Engineer: This site on an EF-hand domain-containing protein from Sophophora mixes oily side chains with charges and polar backbone. How does a minibinder cover the first while satisfying the rest?

The target: MRDKAMRAFIESNFKLLDIDSDGVVGVKEYRYNCISRVAIDDIAPIDKAFETLLNDEDRKRGGLSLDRYKELYGQFLGNTADNHPAVNLFGPL

The starting binder: SPSLSSLSEYQKRKVMKRLIKRLKKKAKERGVSYAFTAAIVAAVLEAIDRKEISEEELERFLDSLLDLAAKDPKKFVSSVPDFFIALASQ

Predicted complex (target, then binder):
């Protein structure tokens, strides 16, 4: 399987999340996705989950860059641990 | 049953809410981990947006992933990238 197709898929998903097209998926975009697509009703767990995804550079930026989103997506696909931060990439359960 | 792609975003949200609630209940009953449950949710999210799939077909897809996760966790883990590659090829 070629990594190009998977990379393009992840990039298209990032563009959909990045509503403002500013290159950063912030807490507003993450909330919108969780509420509208994942059907989560409660904001507090959403905000907490998003905080676990961010590193210090992300916090300075105000959210996830495309490169960070790609990194988390790859970690998500390979993850078996319940406490790995990437487990929340698509929202809390 | 019509394809979910013909539904409004509100109607899709209602389908997802029902399916995720059902998944969480069954995952707990069968001892499927949080991480595996999150992977199934992600796969279902991508399927609803990318495939001409009915609610019944999506539910069967969910159930097949849950069965694999419960019965053969090692195979489930090794298969996760393949689920997403297949969806990316739509």
């Amino acid at each position: 399987m070629r990594d190009k197709a998977m990379r393009a898929f992840i990039e298209s998903n990032f563009k959909l999340l990045d509503i403002d097209s500013d290159g950063v998926v912030g807490v507003k975009e993450y909330r919108y996705n969780c509420i509208s697509r994942v059907a989560i009703d409660d904001i507090a767990p959403i905000d907490k989950a998003f905080e676990t995804l961010l590193n210090d550079e992300d916090r300075k930026r105000g959210g996830l860059s495309l490169d960070r989103y790609k990194e988390l997506y790859g970690q998500f696909l390979g993850n078996t641990a319940d406490n790995h931060p990437a487990v929340n990439l698509f929202g809390p359960l | 049953s019509p394809s979910l792609s013909s539904l409004s975003e509100y109607q899709k949200r209602k389908v997802m809410k029902r399916l995720i609630k059902r998944l969480k209940k069954k995952a707990k009953e069968r001892g499927v981990s949080y991480a595996f449950t999150a992977a199934i949710v992600a796969a279902v999210l991508e399927a609803i947006d990318r495939k001409e799939i009915s609610e019944e077909e999506l539910e069967r897809f969910l159930d097949s992933l849950l069965d694999l996760a419960a019965k053969d966790p090692k195979k489930f883990v090794s298969s996760v990238p393949d689920f997403f590659i297949a969806l990316a090829s739509q």

Analyst: The structures and outcomes here are computed, not measured, so real binding may differ. Edited positions are the binder's, and the residues they touch are the target's. Each mutant is built on and compared with the baseline, the best design so far.

Engineer: Take K to R at position 17, I to E at 20, V to I at 80 and F to M at 84. K17 meets target A39 and D41, I20 meets V38, V80 meets L77, and F84 covers Y73 and L77.

Analyst: It ranks far worse, with no reliable placement. A charge beside oily V38 may be costly, but no edit is isolated.

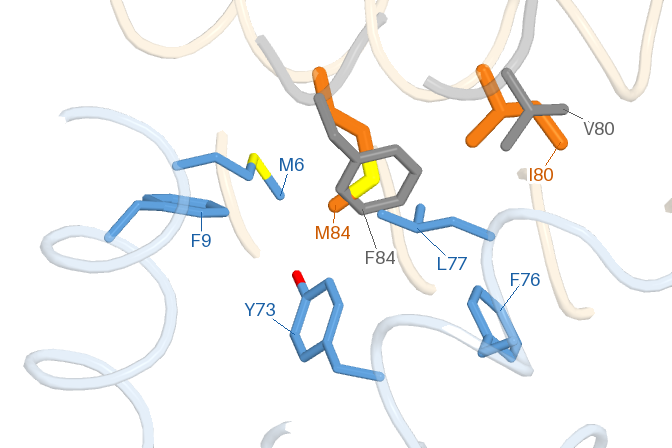
Edits at 80 and 84, overlaid on the baseline pose near Y73 and L77, with old side chains gray, new ones orange and target residues blue. Here and below, any dashes link polar atoms that lie close in one sampled model; the text counts only contacts that most of the models share.

Engineer: What about A to V at position 42, against target F76 and F90?

Analyst: Computed binding goes down. Valine keeps both partners, but contacts shift elsewhere, including a lost hydrogen bond to target N13. Its branching may fit this helix poorly.

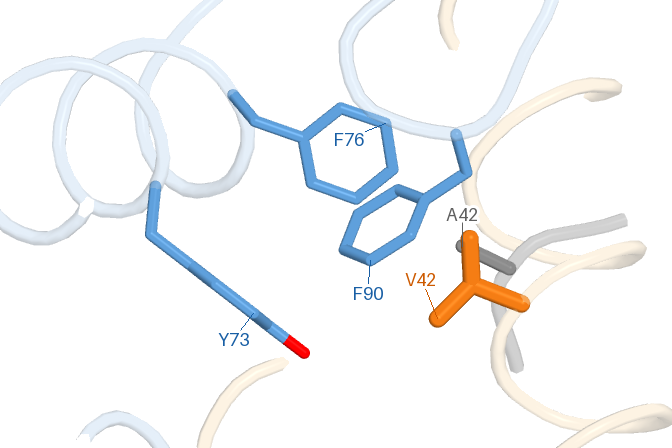
A to V at position 42, near target F76 and F90.

Engineer: And R to N at position 13, M to E at 16, E to D at 46 and F to I at 84? R13 salt-bridges target D41, M16 grazes R37, E46 hydrogen-bonds N13, and F84 covers Y73 and L77.

Analyst: The set is predicted to be very harmful. No dependable pose emerges, so the cause is unclear.

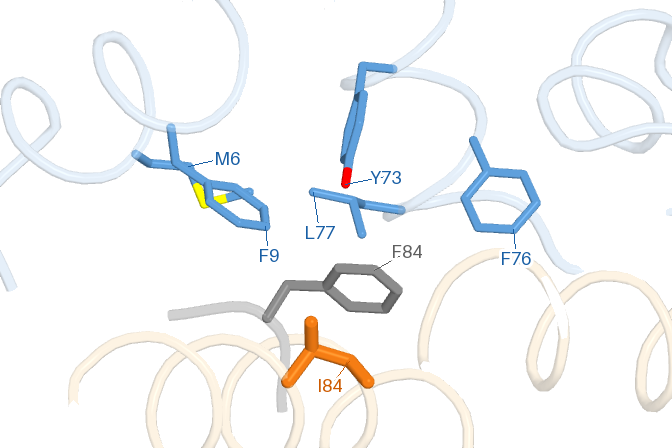
F to I at position 84, overlaid near target Y73 and L77.

Engineer: A to S at position 88, which rests on target F9?

Analyst: It ranks worse. Serine still touches F9, where a hydroxyl probably suits the nonpolar ring less well.

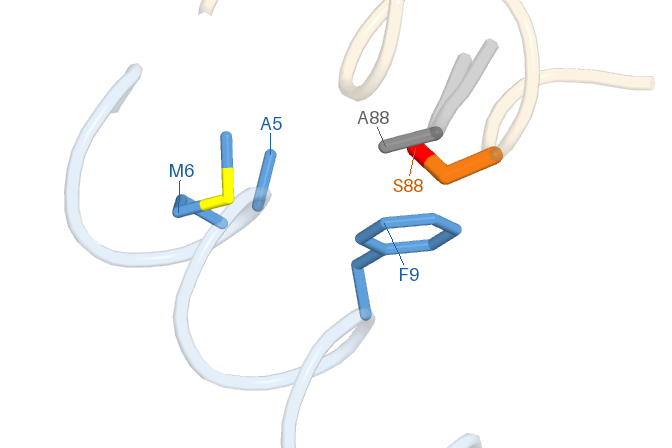
A to S at position 88, near target F9.

Engineer: Consider R to E at position 13, K to H at 17, Y to G at 34 and R to Q at 50. R13 and K17 pair with target D41, Y34 hydrogen-bonds N88 and L93, and R50 meets F9 and N13.

Analyst: Computed binding falls sharply, and the placement is uncertain. Plausibly, acidic D41 misses its positive partners, while glycine leaves tyrosine's space empty.

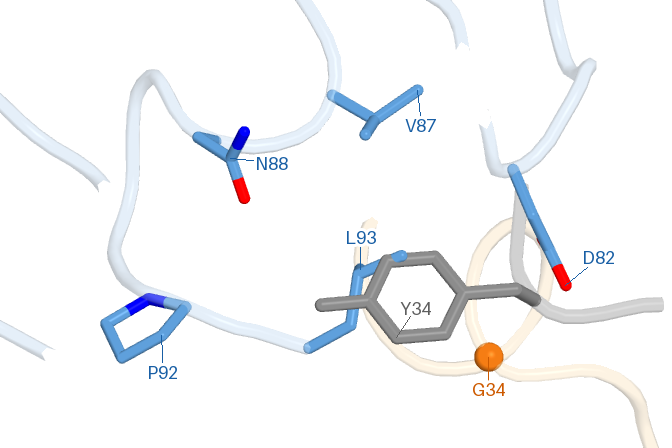
Y to G at position 34, near target N88 and L93.

Engineer: What of L to N at position 45, lying against target R37?

Analyst: That ranks far worse. Asparagine still reaches R37, but binder E46 loses its bond to N13, and binder F84 leaves Y73. Leucine's oily bulk may steady this arrangement.

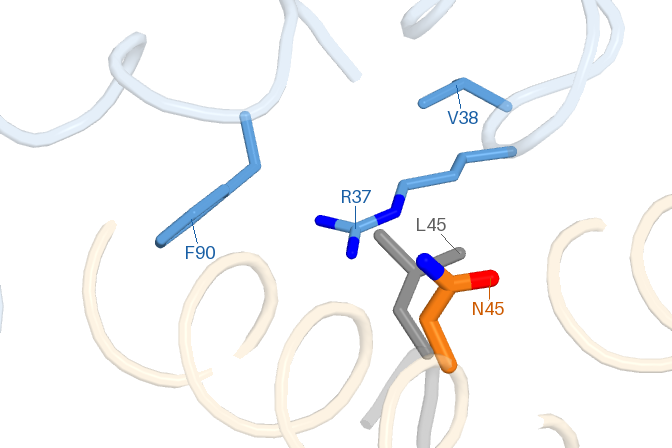
L to N at position 45, near target R37 and V38.

Engineer: Now R to F at position 13, A to I at 35, A to W at 42 and I to Y at 85. The originals contact target D41, D82, the F76 and F90 pair, and M1, respectively.

Analyst: They are predicted to be very harmful together, leaving no trustworthy pose. Crowding by tryptophan or the missing salt bridge could contribute.

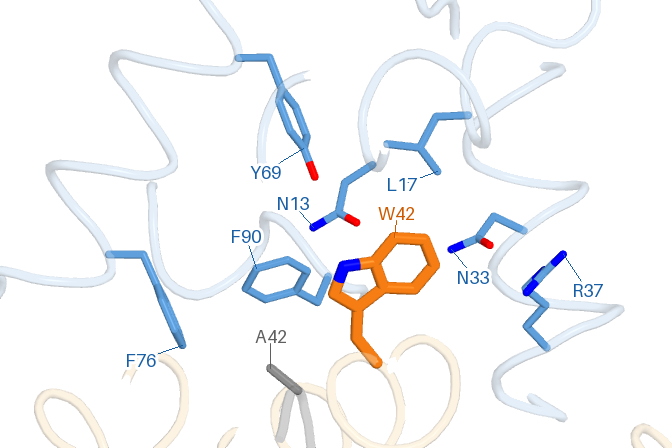
A to W at position 42, near target F76 and F90.

Engineer: F to L at position 84, replacing the ring on target Y73 and L77?

Analyst: Computed binding goes down. Leucine meets target F9 instead, and binder R50 loses F9 and N13. The larger ring seems to fill this space better.

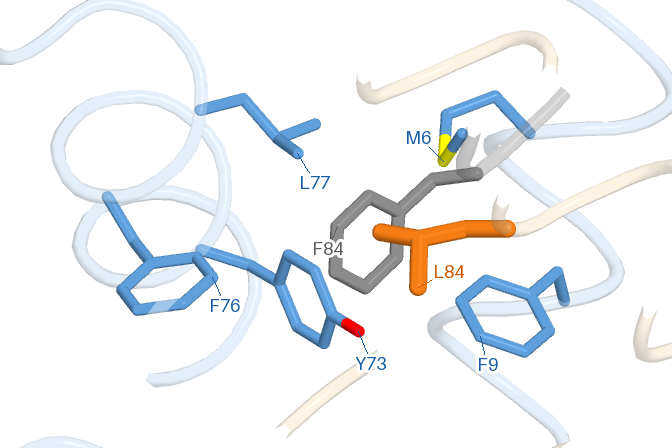
F to L at position 84, near target F9, Y73 and L77.

Engineer: How about R to E at position 13, A to L at 38, A to Y at 42 and E to R at 46? R13 pairs with target D41, A38 skims F76, A42 meets F76 and F90, and E46 bonds to N13.

Analyst: The mutant ranks far worse and has no settled placement. Repulsion from D41 and added bulk are both plausible causes.

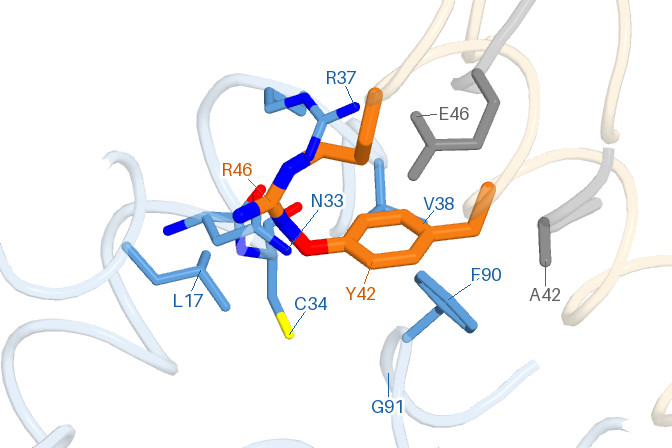
Edits at 42 and 46, overlaid near target R37 and F90.

Engineer: And L to N at position 45, D to Q at 49, F to L at 84 and I to V at 85? L45 touches target R37, D49 salt-bridges it, F84 covers Y73 and L77, and I85 touches M1.

Analyst: Computed binding drops steeply. Binder N45 and Q49 touch R37 without a salt bridge, L84 moves to F9, and V85 meets A5 and M6. The edits at 45 and 84 each hurt alone, so probably contribute.

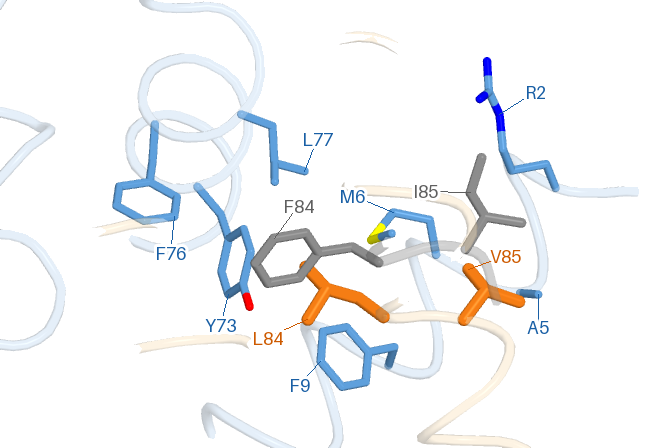
Edits at 84 and 85, near target A5, M6 and F9.

Engineer: P to I at position 81, which only grazes target L77?

Analyst: It ranks better and becomes the baseline. Isoleucine settles against L77, although binder E46 loses its hold on F9 and N13. Added hydrophobic contact may explain it, as may removing a proline from a helix.

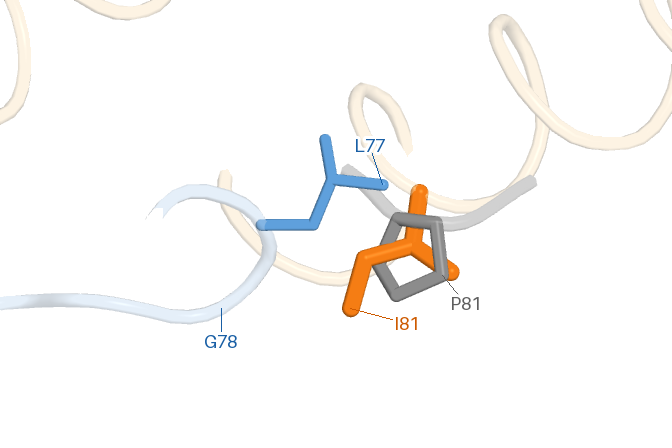
P to I at position 81, near target L77 and G78.

Engineer: Take Y to L at position 34, L to Y at 45, I to W at 81 and L to Y at 87. Y34 bonds to target N88 and L93, L45 touches R37 and V38, I81 touches L77, and L87 touches F9.

Analyst: This is predicted to be very harmful, with no reliable pose. Leucine cannot make tyrosine's side-chain hydrogen bonds, and the new rings may crowd the interface.

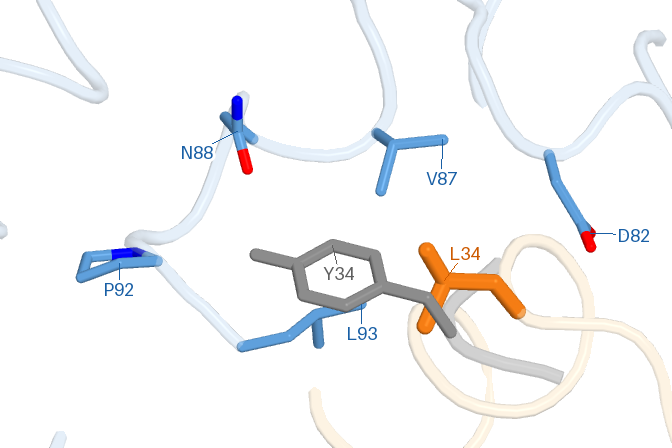
Y to L at position 34, near target N88 and L93.

Engineer: What about F to M at position 36, V to A at 41, V to S at 80 and I to V at 81? F36 rests on target T80, V41 skims V38 and L93, V80 skims L77, and I81 presses against it.

Analyst: It ranks far worse. Methionine keeps T80, but the other three hardly reach the target. New hydrogen bonds elsewhere apparently cannot offset the thinner packing.

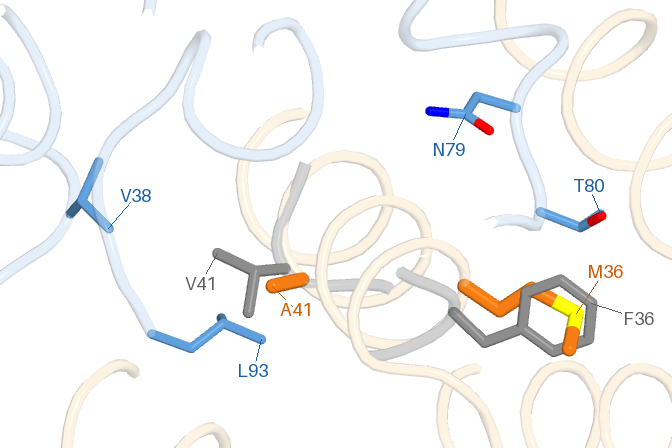
Edits at 36 and 41, near target T80 and L93.

Engineer: Consider A to K at position 39, A to H at 42, L to N at 45 and D to Q at 49. Binder A39 grazes target F76, A42 meets F76 and F90, L45 touches R37 and V38, and D49 salt-bridges R37.

Analyst: Computed binding goes up, and all four edits enter the baseline. K39 hydrogen-bonds the backbone of target F76, L77 and N79. H42 keeps both rings and bonds to Y73. N45 only brushes its partners, and Q49 touches R37 without the salt bridge. The new bonds may outweigh those losses, especially as N45 alone ranks far worse, but no single edit can take the credit.

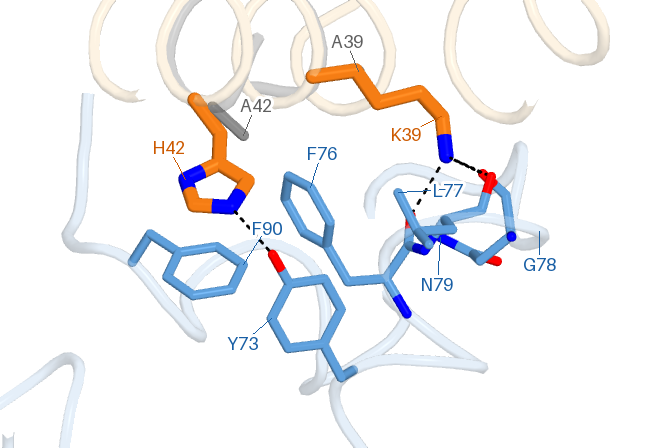
Edits at 39 and 42, near target Y73, F76, L77 and N79.

Engineer: Now K to Q at position 24, A to E at 38, K to Q at 39 and E to D at 46. K24 touches target L93, A38 skims F76, V87 and L93, K39 makes those backbone bonds, and E46 grazes F9.

Analyst: The mutant ranks far worse, its placement unresolved. Losing lysine's bonds and putting an acid among oily residues could both matter.

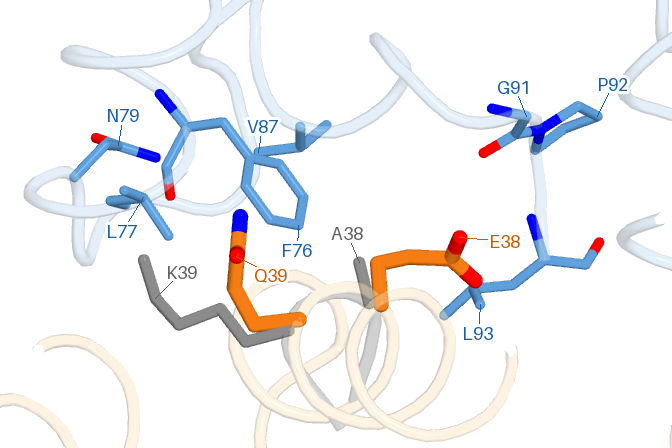
Edits at 38 and 39, overlaid near target F76, N79 and V87.

Engineer: And K to M at position 24, V to Y at 41, H to L at 42 and R to N at 50? K24 and V41 touch target L93, H42 bonds to Y73, and R50 meets F9 and N13.

Analyst: Computed binding goes far down. M24 keeps L93 and Y41 bonds to R37, but L42 lacks the Y73 bond, N50 has no stable partner, and binder R13 loses D41. These polar losses may outweigh the gains.

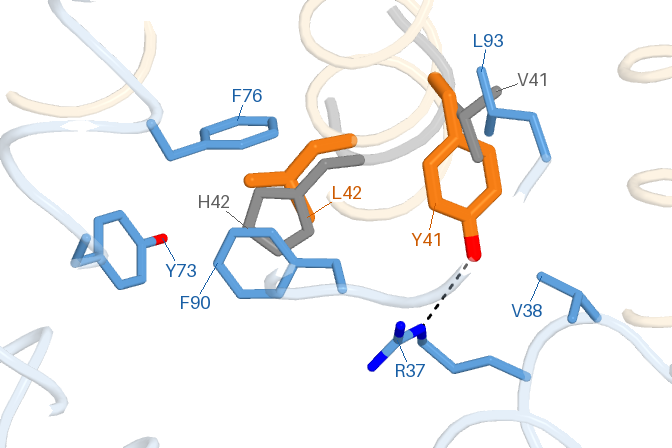
Edits at 41 and 42, near target R37, Y73 and F76.

Engineer: Which design ranks best overall?

Analyst: The one carrying I81, K39, H42, N45 and Q49. It ranks far better than the start, with a confidently predicted interface.

Its sequence: SPSLSSLSEYQKRKVMKRLIKRLKKKAKERGVSYAFTAKIVHAVNEAIQRKEISEEELERFLDSLLDLAAKDPKKFVSSVIDFFIALASQ

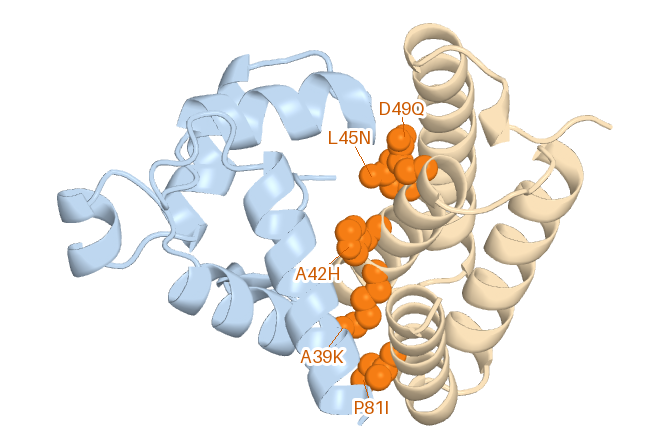
The final complex, with the target pale blue, the binder pale orange and changed side chains as orange spheres.

Engineer: So what does this target want from a binder?

Analyst: The predictions favor positive side chains at binder positions 13 and 17 for target D41, tyrosine at 34 for N88 and L93, and arginine at 50 for F9 and N13. They also favor lysine at 39 for the backbone around L77, and histidine at 42 for Y73 and its neighboring rings. All of that rests on contacts and combined edits.

Single edits support a nonpolar face toward target L77 and F9: isoleucine at 81, phenylalanine at 84 and alanine at 88. They argue against valine at 42, leucine at 84, serine at 88 and asparagine at 45 on its own. More tentatively, the predictions discourage acids beside D41 or oily patches, and shrinking or enlarging several packing residues at once.